# Replacements in a nanobody against 6542_t:CDS:1

The surface this nanobody covered on the eukaryotic protein 6542_t:CDS:1 consisted of a strand, one face of a helix and adjoining loops. Every structure and outcome here was computed rather than measured.

Target sequence: MSLYFRVKNRRTTIFVTSNPQDEIYSIHKVLSSIISKDPKHIRLYNGDNLLDAGQTVESAGLTDEMVLGMTTFDEETDKWEELQIDKPEPADYEVSSYDEDNYGKGKAKA

Starting nanobody: QVQLQESGGGLVQAGGSLRLSCAASGSDESFDGMGWYRQAPGKQREFVAISYGDMKIYAGSVKGRFTISRDNAKNTVYLQMNSLEPEDTAVYYCNVLHGMEKYWGQGTQVTVSA

The two are predicted to dock like this:
Amino acid sequence: MSLYFRVKNRRTTIFVTSNPQDEIYSIHKVLSSIISKDPKHIRLYNGDNLLDAGQTVESAGLTDEMVLGMTTFDEETDKWEELQIDKPEPADYEVSSYDEDNYGKGKAKA
Amino acid sequence: QVQLQESGGGLVQAGGSLRLSCAASGSDESFDGMGWYRQAPGKQREFVAISYGDMKIYAGSVKGRFTISRDNAKNTVYLQMNSLEPEDTAVYYCNVLHGMEKYWGQGTQVTVSA
Repeated sequence: MSLYFRVKNRRTTIFVTSNPQDEIYSIHKVLSSIISKDPKHIRLYNGDNLLDAGQTVESAGLTDEMVLGMTTFDEETDKWEELQIDKPEPADYEVSSYDEDNYGKGKAKA
Repeated sequence: QVQLQESGGGLVQAGGSLRLSCAASGSDESFDGMGWYRQAPGKQREFVAISYGDMKIYAGSVKGRFTISRDNAKNTVYLQMNSLEPEDTAVYYCNVLHGMEKYWGQGTQVTVSA
């Protein structure tokens, strides 16, 4: 049974599917390849709780559709990035274009 | 020595679909991950999707439109690209991960016209 996560860092979102038996460290390894960081320089959070890379997805208590925070170690400043799961998108700026209420698929926008 | 052969790129109108494939050869070893990155003119290469073990990972910009799949018996990864937009125009590079090593294809051009 696959679980589906969003991994967020500031405005960046990476979507991950995994199985309950997958190790959390495997998520670190694939993310490290994507962002070109050492896996040990990636932290994953459920809310404010730092996830233990030695656990499985299931044993860490992760459930489908969870949003995980990600921070990385900044080697230039020798410090960990502060956790910031989601910055407000400028959604207010697009409210008028969002008023479409029965929009289908394709390129209906002119 | 690992060799990657990409195919399936081309020109398509917005809203259309393409299917990319990448076959890895030159090694009998299984790979940890196989996936895709892309680079548009004047931009840095960006992550698109990867199949890593049992996991499938997508960039936010393609989630819901692109689907990654893998045939381990053929060491081949596929990217089904639906609902293509002009912003998807880029050279798409196959990426293969084995331990700490990354291998890259030569790229296949995808062009999405308005």

Numbering runs sequentially along each chain, without an antibody scheme. The target's strand spanned T13 to S18, followed by loop residues N19 and D22, while its helix presented S26, I27, K29, V30, S33 and I34. Each candidate was built on and compared with the best design so far, called the parent.

## 1. L97R

A note on L97R: it greatly weakened predicted affinity. In the parent, L97 of CDR3 rested against the target's S33, whereas the candidate had no reliable docking arrangement. Arginine is longer and charged, and may have fitted poorly beside this small helix residue.

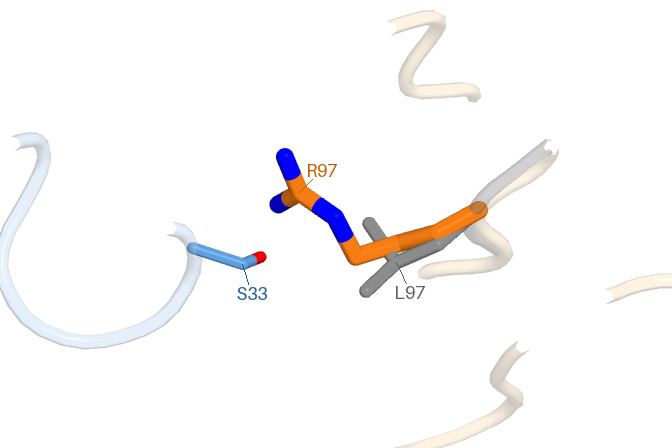
L97R laid onto the parent's pose near target S33, with the old side chain gray, the new one orange and target residues blue. These views use one predicted model apiece and draw its polar contacts as dashes; the text counts only contacts that most of the models share.

## 2. Y52I and I57F

Carrying Y52I and I57F, the binder formed a much weaker modelled interaction than the parent. These CDR2 residues had shared the target's V30, with Y52 also covering K29 and I57 reaching V16. No dependable pose emerged, and either the lost ring at 52 or the added ring at 57 could have been responsible.

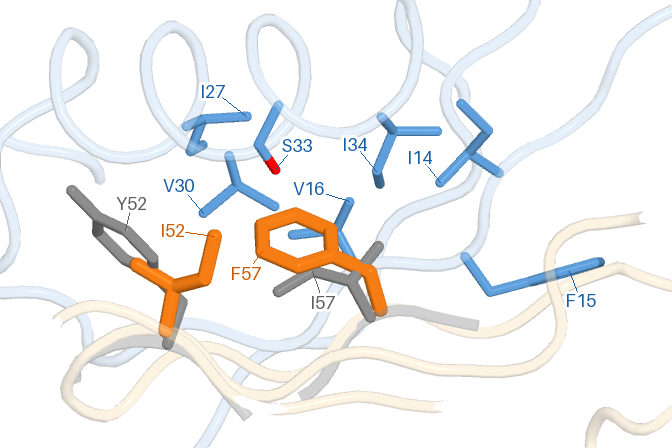
Y52I and I57F with target residues including V16, V30 and I34.

## 3. Y52Q

At first pass, Y52Q seemed to hurt predicted binding badly. Tyrosine offered a broad face to the target's V30 and K29, whose side chain is largely hydrocarbon. Flexible, polar glutamine probably could not supply that cover, and the binder's placement became uncertain.

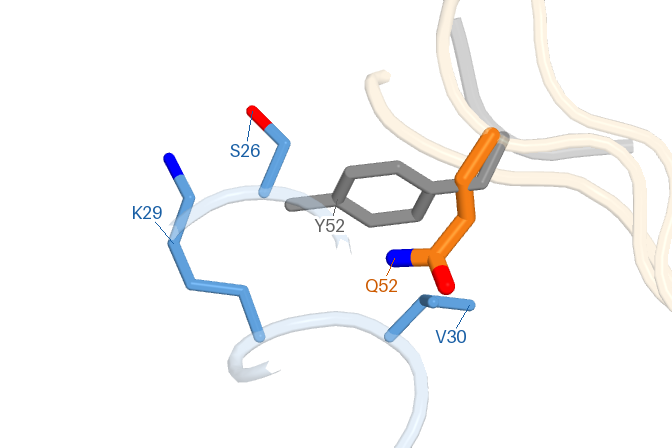
Y52Q laid onto the parent's pose beside target S26, K29 and V30.

## 4. K56E

K56E improved predicted affinity and was carried forward. Both lysine and glutamate at this CDR2 position hydrogen-bonded to the target's T17 through the backbone, which helps explain why a charge reversal was tolerated. The unchanged contacts did not explain the gain itself.

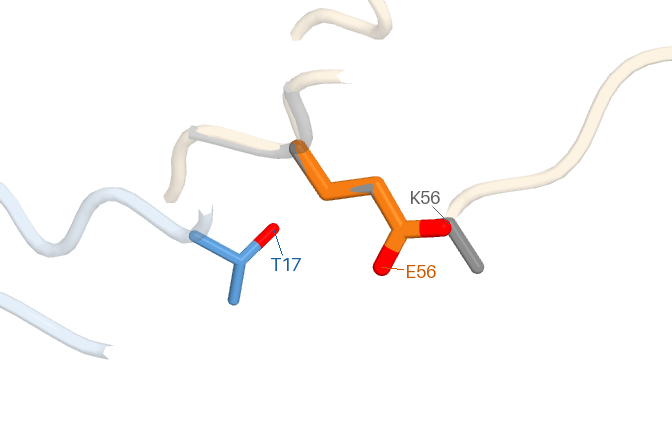
K56E beside target T17.

## 5. G33N

With G33N, the modelled interaction was far weaker than the parent's. The binder's G33, in CDR1, had no lasting target contact, yet the candidate lacked a trustworthy pose. Glycine may have provided room or a backbone shape that asparagine could not, though the contacts gave no answer.

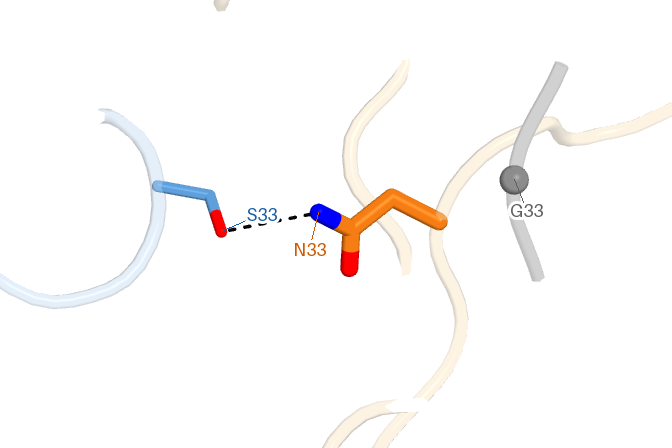
The binder's G33N near the target's S33.

## 6. I57T and L97I

The pair I57T and L97I seemed to hurt predicted binding. T57 still touched the target's V16 but exchanged V30 for I34, while I97 met S33 as leucine had. The binder also gained a contact from I50 to target I34 and a hydrogen bond from E56 to target T17, without overall benefit. A polar hydroxyl among hydrophobic residues was a plausible cost, but neither replacement was isolated.

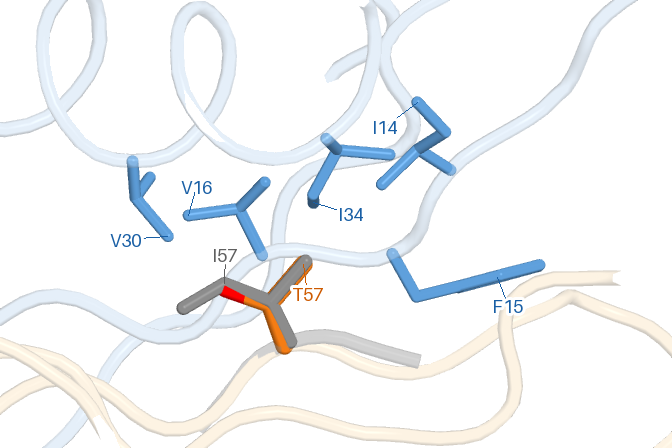
I57T with target residues including V16, V30 and I34.

## 7. M55E and Y58F

Together, M55E and Y58F sharply lowered predicted affinity, leaving no credible pose. In CDR2, M55 had nestled among the target's T17, S18, S26, I27 and V30, and Y58 had made a backbone hydrogen bond with F15. Phenylalanine can keep such a bond, so I would suspect the charge placed near I27 and V30, although the pair could not prove it.

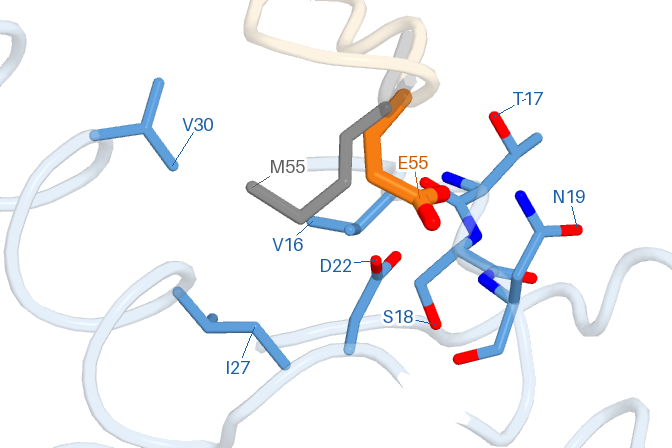
M55E laid onto the parent's pose among target residues including S18, D22, I27 and V30.

## 8. M55L

Carrying M55L, the binder had a much weaker computed interaction than the parent and could not be placed with confidence. Leucine is hydrophobic too, but branched and less adaptable than methionine. It may not have fitted between the target's strand and helix with the neighbouring binder side chains as they stood.

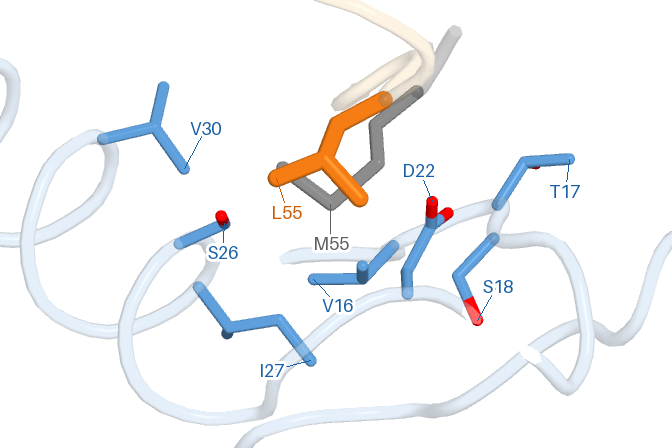
M55L among target residues including T17, S18, S26, I27 and V30.

## 9. Y58G and K102R

Y58G with K102R looked very damaging to predicted binding. The parent's Y58 had paired with the backbone of target F15, while K102 in CDR3 lay against target S33 and hydrogen-bonded to its backbone. Glycine could have loosened the strand pairing, or arginine could have disturbed the helix contact. The unresolved pose did not distinguish them.

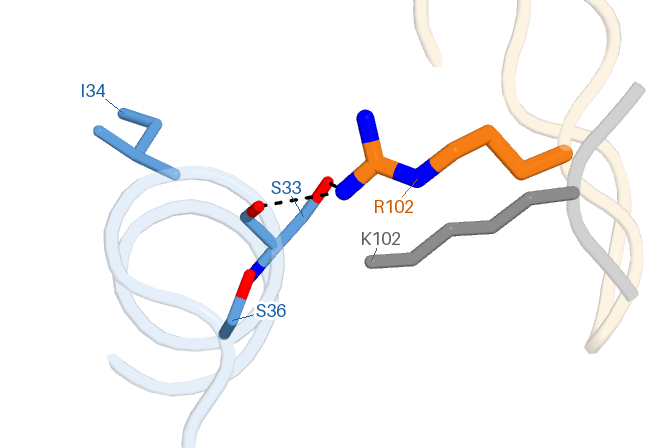
K102R near target S33, I34 and S36.

## 10. F31I

F31I left predicted affinity about where it was, and the parent stayed. Neither side chain at this CDR1 position made steady contact with the target, consistent with a substitution away from the interface.

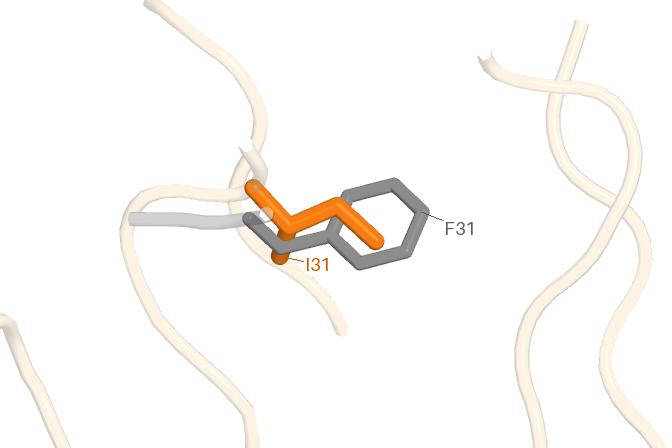
F31I, with no target residue close enough to be drawn.

## 11. M55L and L97I

With M55L and L97I, the modelled interaction fell far below the parent's. There was no convincing pose in which to assess the former contacts, M55 in the strand-helix groove and L97 at target S33. M55L had done similarly alone, so L97I offered no evident rescue.

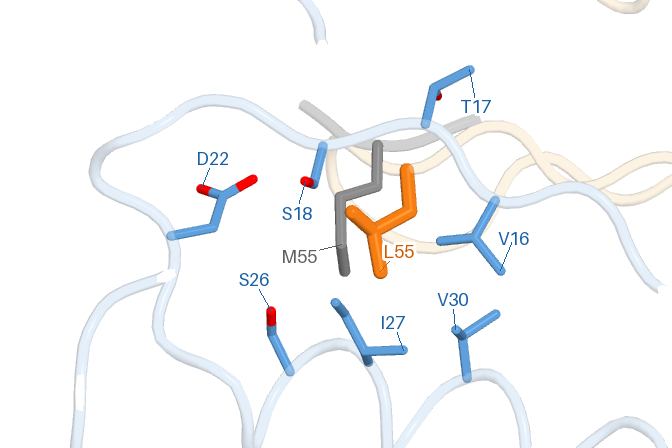
M55L near target residues including S18, I27 and V30.

## 12. Y52V

A quick look at Y52V suggested a large loss of predicted binding, with the docking left in doubt. Valine is hydrophobic but probably too short to span the target's K29 and V30. Alongside the glutamine and isoleucine candidates, this pointed to the value of the ring's breadth.

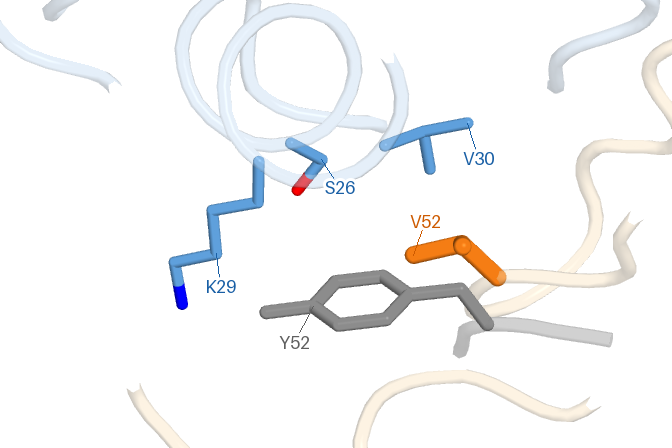
Y52V beside target S26, K29 and V30.

## 13. I57Y

I57Y greatly reduced predicted affinity and yielded no reliable complex. Isoleucine had sat between the target's V16 and V30. Both candidates with an aromatic residue here fared very poorly, suggesting too little room for a ring.

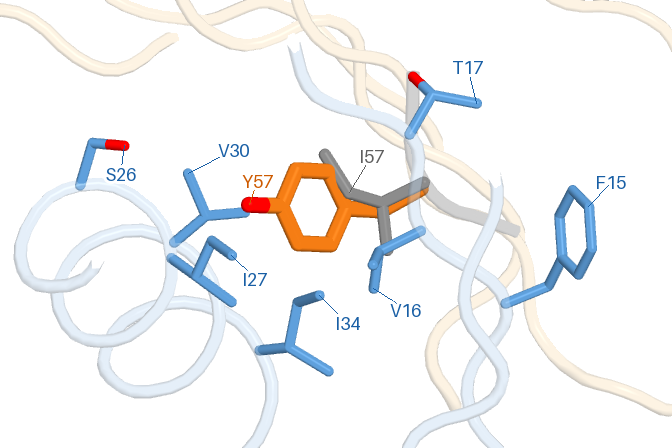
I57Y among target residues including V16, I27, V30 and I34.

## 14. K102Y

Carrying K102Y, the binder made a far weaker modelled interaction, with no well-defined orientation. Lysine had combined a slender chain lying against target S33 with a hydrogen bond to that residue's backbone. A rigid ring probably could not reproduce this geometry.

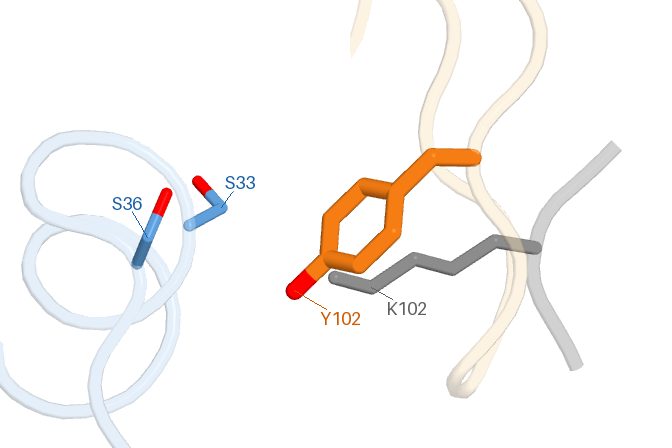
K102Y near target S33 and S36.

## 15. M55L and I57V

M55L with I57V seemed to help predicted binding, and both entered the parent. L55 kept the target's S18, S26, I27 and V30, exchanging T17 for D22, while V57 retained V16 and V30. The gain came despite losing the hydrogen bond from binder D54 to target N19 and one from binder E56 to target T17.

Leucine had fared very poorly beside I57, so trimming that neighbour by one carbon may have made room for it. I57V was never tried alone, however, and whether leucine added anything remained open.

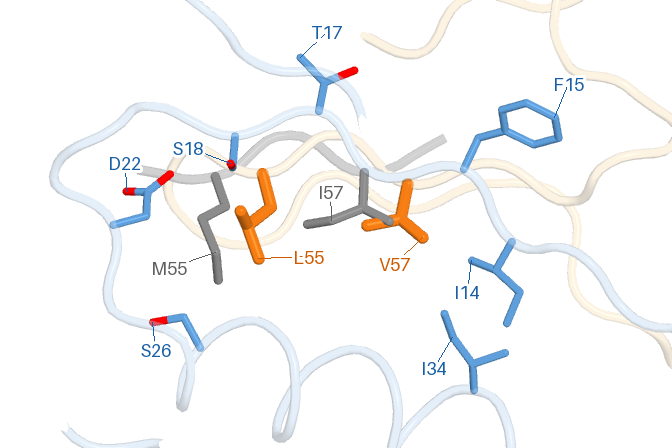
M55L and I57V with target residues including T17, S18, D22 and S26.

## 16. G53L

G53L made little difference to predicted affinity and was not kept. Glycine at this CDR2 position had no persistent contact, and leucine only grazed the target's S26. The added bulk apparently found little surface to bury.

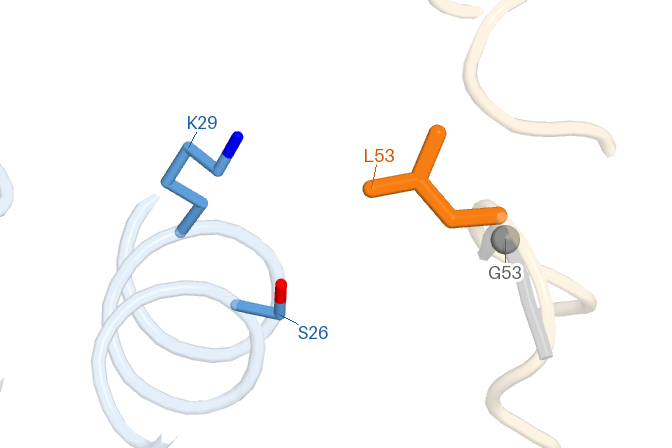
G53L near target S26 and K29.

## 17. D54S

With D54S, the modelled interaction was stronger than the parent's, and the replacement was kept. D54 in CDR2 had held a negative charge close to the target's D22, whereas serine hydrogen-bonded to it. Turning a likely repulsion into a favourable polar contact was a reasonable explanation.

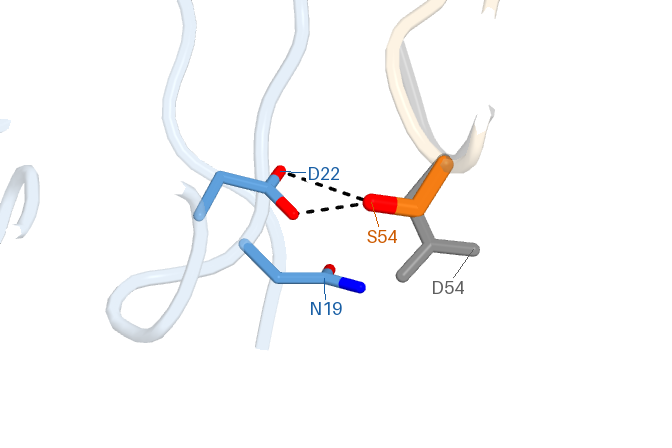
D54S beside target N19 and D22.

## 18. L55I

L55I seemed roughly neutral for predicted binding, so leucine stayed. Isoleucine kept the target's S18, D22, S26 and I27 but lost V30. Elsewhere, the binder's I50, V57 and K63 gained contacts with target V30, I34 and Y4 respectively, while binder G60 lost its backbone bond to target T13. These shifts may have balanced out.

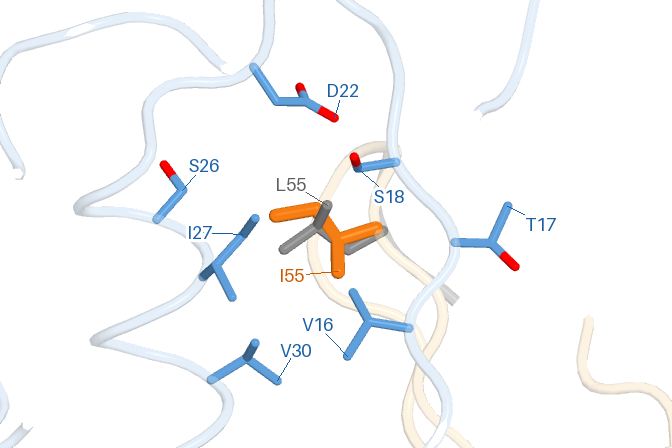
L55I, with the old binder laid onto the new pose, among target residues including S18, D22, I27 and V30.

## What the predictions favor

The best design was candidate 17, carrying D54S, M55L, K56E and I57V, all in CDR2. It had a confidently modelled interface and far better predicted binding than the start.

Final sequence: QVQLQESGGGLVQAGGSLRLSCAASGSDESFDGMGWYRQAPGKQREFVAISYGSLEVYAGSVKGRFTISRDNAKNTVYLQMNSLEPEDTAVYYCNVLHGMEKYWGQGTQVTVSA

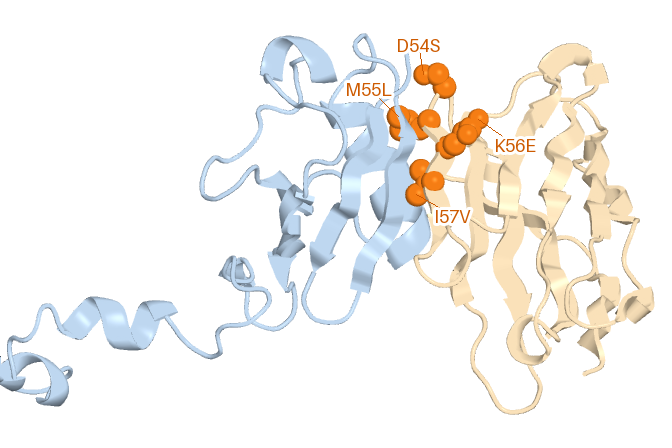
The final complex, with the target pale blue, the binder pale orange and the side chains that differ from the start as orange spheres.

Along the target's strand, the predictions favored backbone pairing from binder E56, Y58 and G60 to T17, F15 and T13, with binder K63 against F15. Glutamate outperformed lysine at 56 for reasons the contacts left unclear.

Between strand and helix, they favored hydrophobic side chains chosen together: leucine or isoleucine at binder position 55, facing target I27, with compact valine at 57 against target V16 and V30. Beside the target's D22, they preferred a small, neutral hydrogen-bond donor at 54 to an acid.

On the helix, they favored keeping binder Y52 across K29 and V30, and L97 and K102 at S33. The framework's Y37 bonded to the backbone of target S33 and its F47 covered target I34, though neither was varied.

The predictions argued against losing the ring at binder position 52, adding one at 57 or 102, arginine at 97, asparagine at 33, and leucine at 55 while 57 remained isoleucine. Glutamate at 55 and threonine at 57 also looked unfavourable, but were seen only in pairs.